A phenylalanine on a loop is the most distinctive residue of this site, which lies on a gammaproteobacterial oxidoreductase probably involved in sulfite reduction. Helices beside that loop add a mix of aromatic and charged side chains.

Target sequence: MQNLINDSEVLQNDWAIIDSVDALQSASGKVIVTTDLLEDAKANSDLTVGILLNGDADLEELKDEIGNATIVAINFPAFADGRGYSLARLLKERYDYQGEIRAIGDVLIDQLHFMKRCGFDTYLLKEGLVAEEALNYFKTFSDPYQLAYDEKQPLFRRRA

The starting design is an 81-residue minibinder: MRKELYNFVLEGYEKYLDDPEKAREFAIEFAQKAIEVSEKEGLDDFLEQAEDMLDQFENNDFDPEINFIVMIIYAQRLLNQ

The predicted pose of the binder on its target:
Amino acid sequence: MQNLINDSEVLQNDWAIIDSVDALQSASGKVIVTTDLLEDAKANSDLTVGILLNGDADLEELKDEIGNATIVAINFPAFADGRGYSLARLLKERYDYQGEIRAIGDVLIDQLHFMKRCGFDTYLLKEGLVAEEALNYFKTFSDPYQLAYDEKQPLFRRRA
Amino acid sequence: MRKELYNFVLEGYEKYLDDPEKAREFAIEFAQKAIEVSEKEGLDDFLEQAEDMLDQFENNDFDPEINFIVMIIYAQRLLNQ
């Protein structure tokens, strides 16, 4: 079972990930679908439709669909794939996206601080991760540390 | 080899974070070294991810902050194998 969290608590996951025509045909309720399934999913007025993006997504091509979606999930197919961070940052900065941005796929504890800074709101943790441990680790690194003059901030965070 | 790769990325971060052209050149070199290390140590998943990093660094827009974090995460996890 995969645990869904935000920056403070475990969440109920009401959304199903749909990446095939067969799965879409039997789906109900809230679905997050790959972009090739968007037209078919929207044709079913009984579904609430979110968008699943992979790292090669073209946000300009999808801007109308994104603007109508209350959730966008971004897939991390591997822990060293950086494209998902760029997509989230673009959604927030260029497209002023107001919905939920969710990280899915290869989502591990050491990515969570940076994902939050890129604009992610929720995190579907990789199978096998304990949600309470992820939350404790995440909260510890988000605690306000005031750095003395001689101390360094985390590597991915810089202030002049 | 793993520790050396980790120290390499930390040094690159210090030198090149604010120099996007040199940061991209550094990241390509990092990915090439990561391929060598992961091949020699038989770490197939790390090898595949290093090859993907190289392709992305060569062919996509380059953001130094994002890509240094990606490289640091890679090096840290490799060190802990």

All structures and binding outcomes here are computed predictions, not experimental measurements.

At the start, binder helices 3 and 4 meet the target's loop, with F46, Q49, Y74 and R77 gathered around target F79, and M53 and V70 against target A80. Binder I66 and I69 rest on the target's helices. Salt bridges join binder D63 and E65 to target R89, and binder R77 to target D110. Each candidate is made from, and compared with, the best design so far, which I call the reference.

The first candidate changes D to W at position 63, and this is expected to hurt. In the binder's loop, D63 forms a salt bridge with target R89. Tryptophan lies against target R89 and L90 instead, and binder E65 loses its contact with target F114. The added surface apparently does not make up for the missing charge pair.

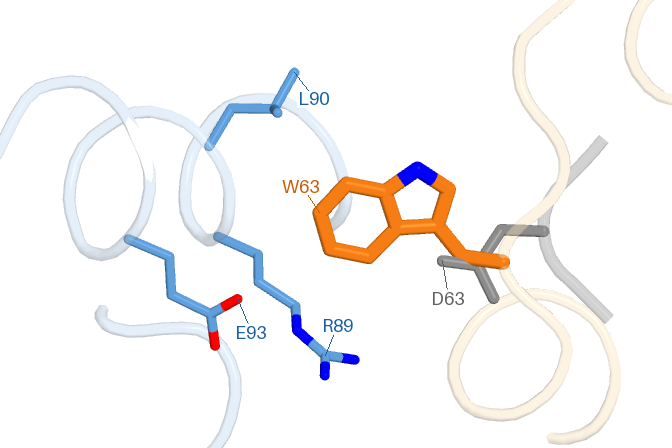
D to W at position 63, with the old side chain in gray, the new one in orange, and target R89, L90 and E93 in blue. Each close-up shows one of several predicted models, with close polar atoms joined by dashes; the discussion ignores those that don't recur across predictions.

Changing Q to D at position 56 is also expected to hurt. From helix 3, the glutamine hydrogen-bonds to target D81 and leans on R83, whereas aspartate holds no lasting contact. The binder shifts, bringing its Y6 and Y13 to target A148 and Y145. A shorter, negative side chain is probably a poor neighbor for target D81.

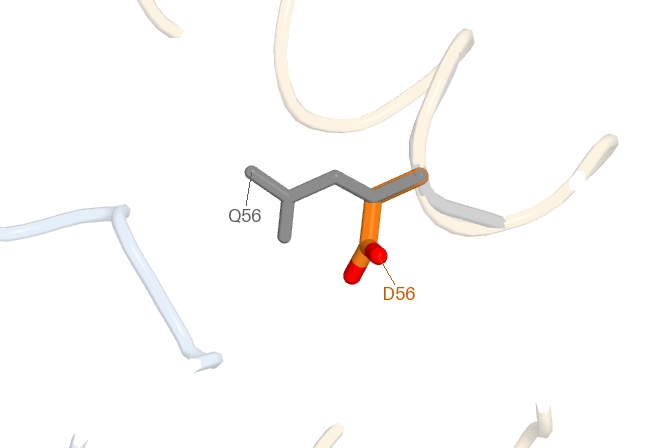
Q to D at position 56, with the old binder overlaid on the new pose and no target residue near enough to draw.

With I to M at position 72, little change in binding is expected. The isoleucine, on helix 4, has no consistent partner in this reference, and methionine only grazes target A148. Binder I73 picks up a contact with target F79, without evident benefit, so the starting design remains the reference.

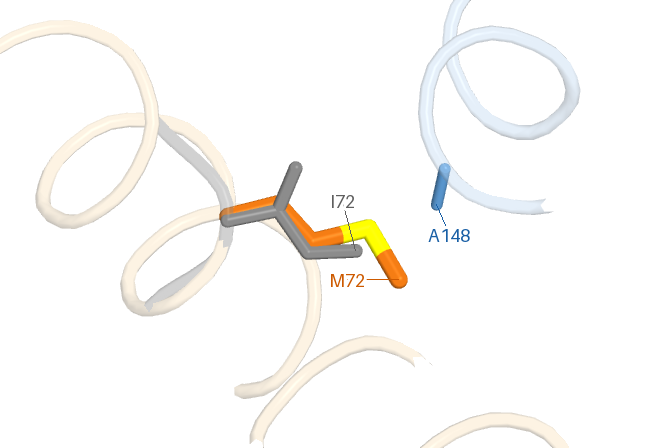
I to M at position 72 near target A148, with the old binder overlaid on the new pose.

Next comes Q to N at position 49, which is expected to help. The glutamine on helix 3 spans target A78, F79 and A80 and hydrogen-bonds to the backbone of F79 and A80. Asparagine still touches F79 and A80 and keeps the bond to A80, while binder L10 gains a contact with target K152. The shorter amide may let the binder settle better, though the local contacts alone do not explain the gain. This candidate becomes the reference.

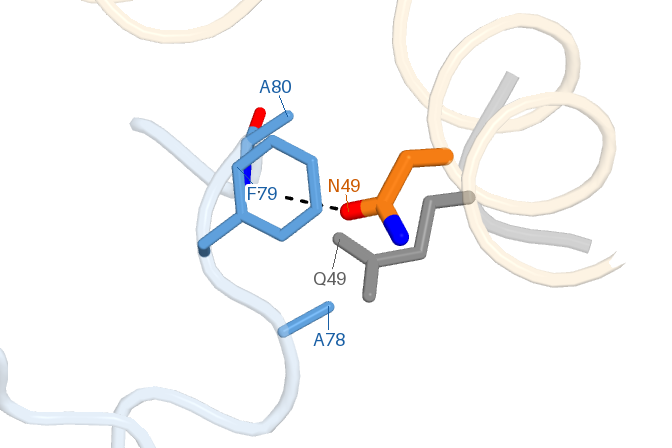
Q to N at position 49 beside target A78, F79 and A80.

The substitution I to V at position 69 is expected to help too, and it is carried forward. In the reference, this helix 4 isoleucine touches target F114 and Y145, while valine touches only F114. Valine is still branched and hydrophobic but one carbon smaller, so it may fit more comfortably against these rings.

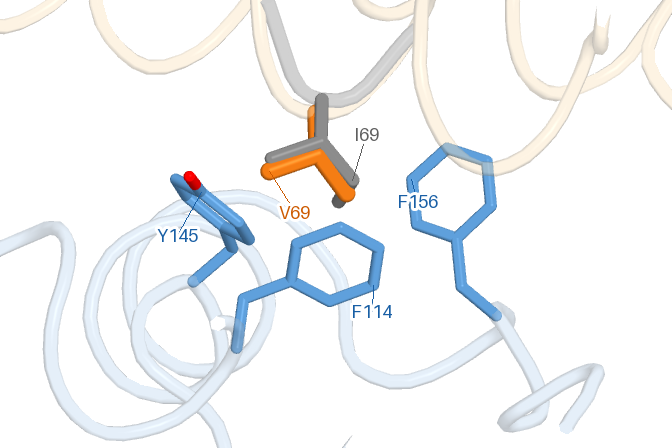
I to V at position 69 with target F114, Y145 and F156.

Going from Y to E at position 74 is expected to hurt badly. Both side chains reach target F79 from helix 4, but with glutamate the binder moves. Its F46 comes off F79, and its N49 loses both packing and hydrogen bonding to target A80. New contacts from binder Q56 and I73 do not compensate. A charge in place of a ring beside target F79 probably unsettles the grip on the whole loop.

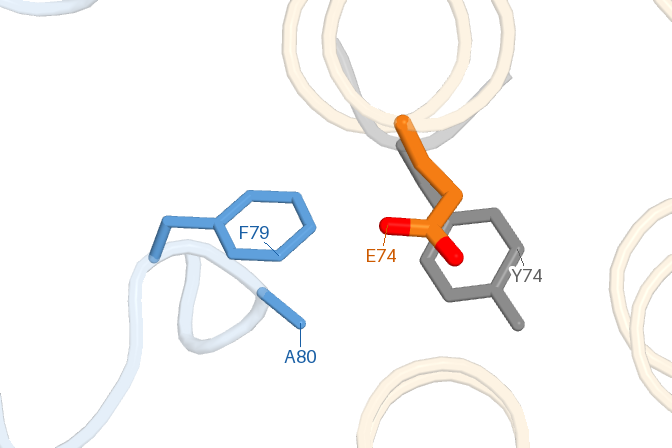
Y to E at position 74 next to target F79 and A80.

The next candidate combines Q to L at position 56 with I to L at position 73, and the pair is expected to help. Binder L56 gives up the hydrogen bond to target D81 but lies against both D81 and R83, presumably using their carbon-rich stretches. On helix 4, position 73 trades target Q111 for D110 and Y145. Neither substitution is tested alone, so the credit cannot be divided. Both enter the reference.

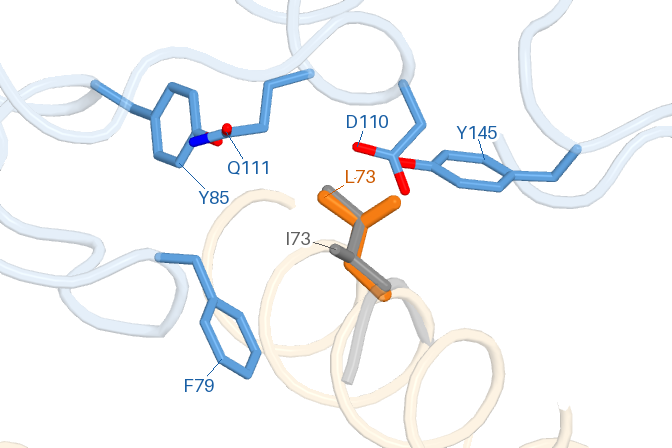
I to L at position 73 among target F79, Y85, D110, Q111 and Y145.

For Y to F at position 74, the expected effect is neutral. Phenylalanine meets target F79 just as tyrosine does. Taken with the glutamate result, this suggests that the ring matters and the hydroxyl is dispensable. The reference keeps Y74.

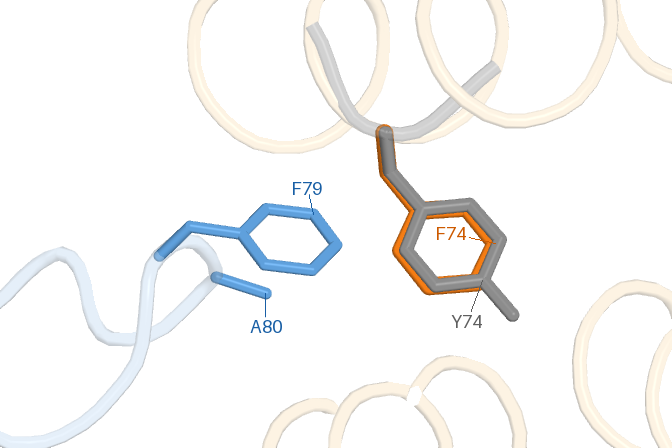
Y to F at position 74 next to target F79 and A80.

A change of V to I at position 70 is expected to hurt. The valine on helix 4 sits against target A80 and Y85, and isoleucine reaches G82 as well. Binder E65 gains a contact with target F114, but N49 loses a hydrogen bond it makes in the reference to the target's F79 backbone. The extra carbon may crowd the loop enough to disturb that bond.

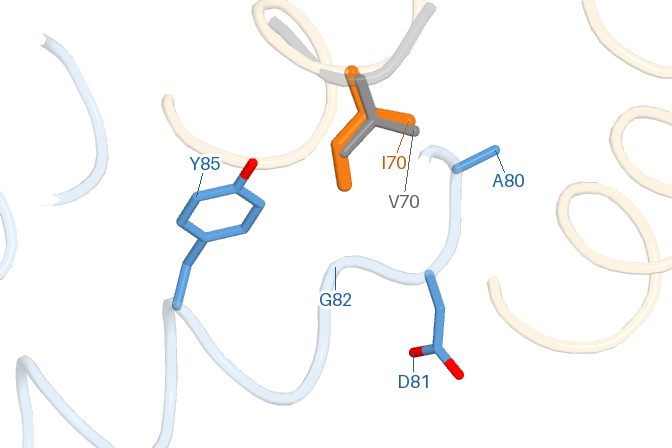
V to I at position 70 with target A80, D81, G82 and Y85.

Together, D to Y at position 63 and E to S at position 65 are expected to hurt. Both acids form salt bridges with target R89, which give way to packing by tyrosine and a hydrogen bond from serine. The binder also repositions, and its N49 loses the bond to the target's F79 backbone. Removing the negative charge around R89 is a likely cause, though each substitution's share is unknown.

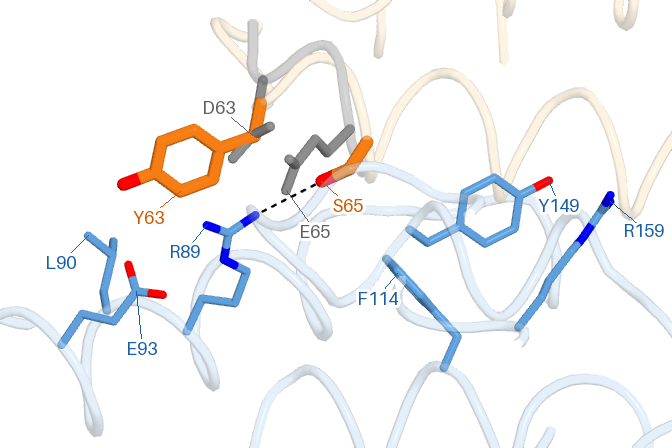
D to Y at position 63 and E to S at position 65, with target residues including R89, L90, E93 and F114.

I to K at position 66 is expected to hurt severely. In the reference, this helix 4 isoleucine nestles among target Y85, S86, R89 and F114. With lysine, the binder cannot be placed reliably, so there are no new contacts to interpret. A positive charge would plausibly be hard to accommodate among aromatic rings and next to an arginine.

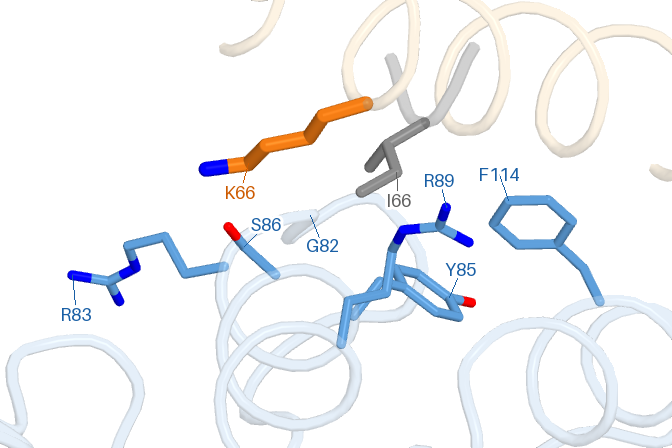
I to K at position 66 with target G82, R83, Y85, S86, R89 and F114.

Pairing L to D at position 56 with V to I at position 69 is expected to hurt a great deal. Where leucine covers target D81 and R83, aspartate only brushes R83. Binder V69 by now touches target F114, Y145 and F156, but isoleucine keeps only F114, and binder I72 loses target Y145. Both incoming residues fare worse in earlier single comparisons, so both may contribute.

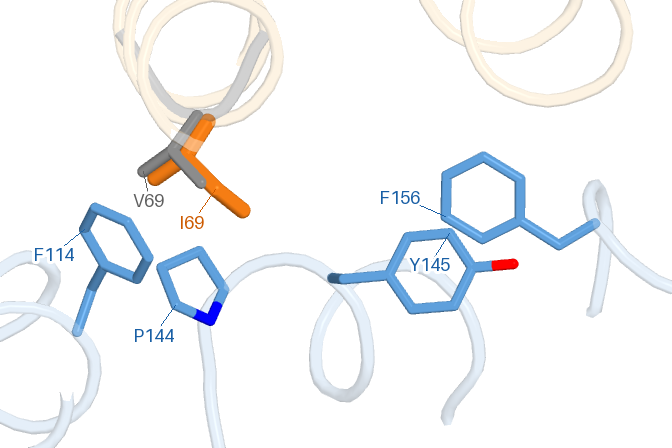
V to I at position 69 with target F114, P144, Y145 and F156.

No real difference is expected from L to I at position 17. This residue sits in a binder loop, and neither side chain stays in touch with the target. An exchange between similar hydrophobic residues probably has little to act on there, and the reference stands.

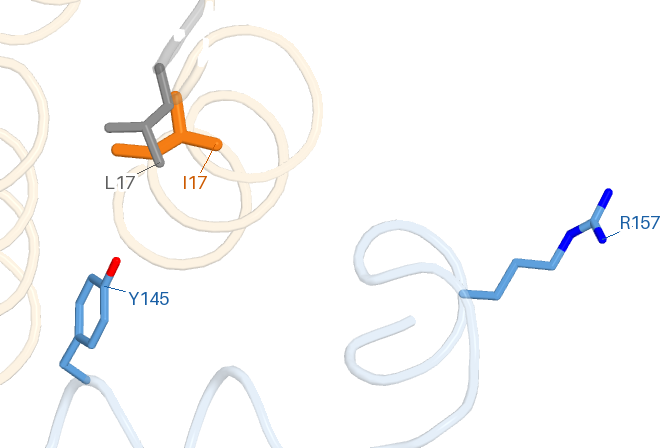
L to I at position 17 with target Y145 and R157.

The candidate with D to L at position 52 is expected to help, and it becomes the reference. The aspartate on helix 3 only skims target A78, whereas leucine rests on target D81. The gain could come from the added packing, from removing a negative charge near D81, or from leucine's greater preference for helices.

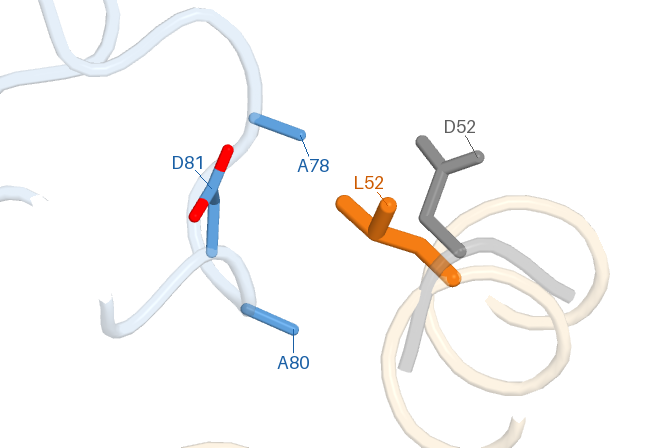
D to L at position 52 beside target A78, A80 and D81.

Switching N to E at position 60 is expected to leave binding about where it is. The asparagine, in a binder loop, hardly reaches target R83, while glutamate lies against it. The charges are complementary, but no salt bridge appears, which may be why the closer contact brings no clear gain. N60 stays.

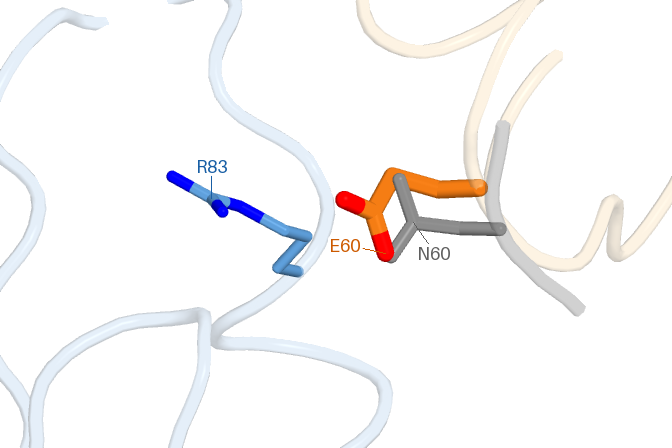
N to E at position 60 near target R83.

Y to R at position 13 is expected neither to help nor to hurt. The tyrosine on helix 1 touches target L155, and arginine meets target Y145 instead as the binder shifts. One contact seems to stand in for the other, and the substitution is not kept.

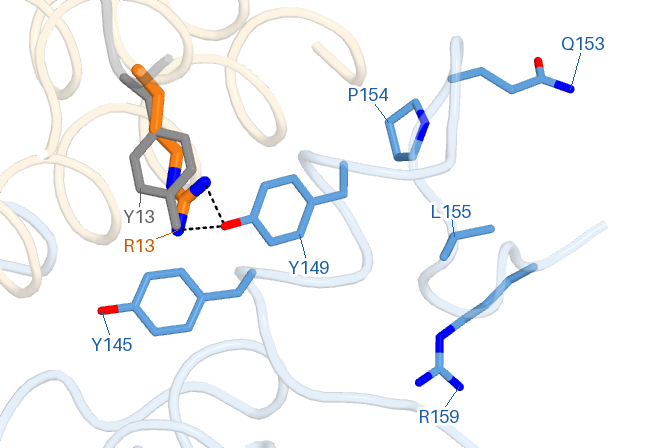
Y to R at position 13, with target residues including Y145, Y149, L155 and R159.

With R to H at position 77, predicted binding is again about the same. From helix 4, arginine lies along target F79, L108 and Q111, forms a salt bridge with D110 and hydrogen-bonds to Q111. Histidine retains only the packing against F79 and L108. This suggests that the polar links add little net benefit, perhaps because water competes for them. The reference keeps R77.

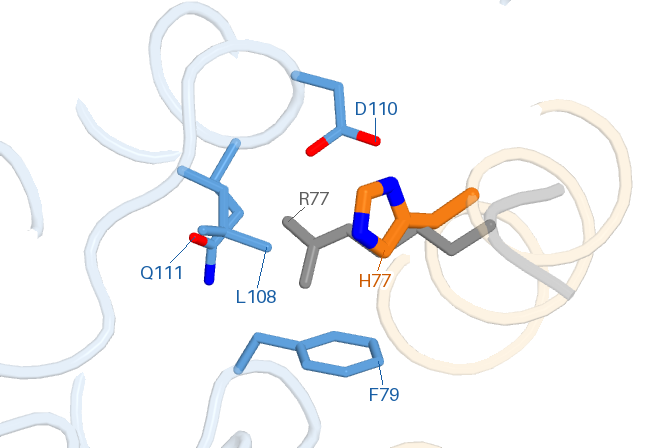
R to H at position 77 with target F79, L108, D110 and Q111.

The best design overall carries Q to N at position 49, D to L at position 52, Q to L at position 56, I to V at position 69 and I to L at position 73. It is predicted to bind far better than the start, and its interface is modelled with confidence.

Final sequence: MRKELYNFVLEGYEKYLDDPEKAREFAIEFAQKAIEVSEKEGLDDFLENAELMLDLFENNDFDPEINFVVMILYAQRLLNQ

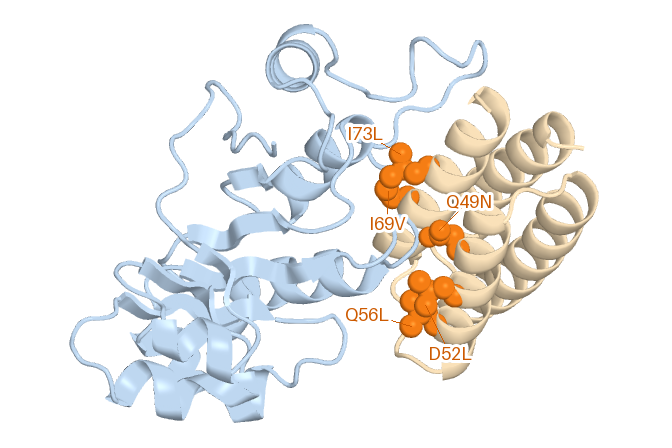
The whole final complex, with the target in pale blue, the binder in pale orange and the side chains that differ from the start as orange spheres.

For this target, the predictions favor a closely fitted, mostly hydrophobic face on binder helices 3 and 4. Around target F79, that means an aromatic ring at binder position 74, either Y or F, and a short amide at position 49 to hydrogen-bond to the loop's backbone. Binder F46 and M53 also line this loop, although neither is varied. Against target Y85 and F114, the favored binder residues are I66, V69 and V70, with valine preferred over the larger isoleucine at both 69 and 70.

The target's charged residues call for different treatments. Near R89, the predictions favor keeping the acids at binder positions 63 and 65. Near target D81 they favor leucine at binder position 52, and also at 56, where it is supported jointly with L73. Binder positions 13, 17, 60, 72 and 77 tolerate the one alternative tried at each. What the predictions advise against is aspartate facing target D81, the loss of acidic partners for target R89 and, most of all, a charge in the hydrophobic contacts, such as lysine at binder position 66 or glutamate at 74.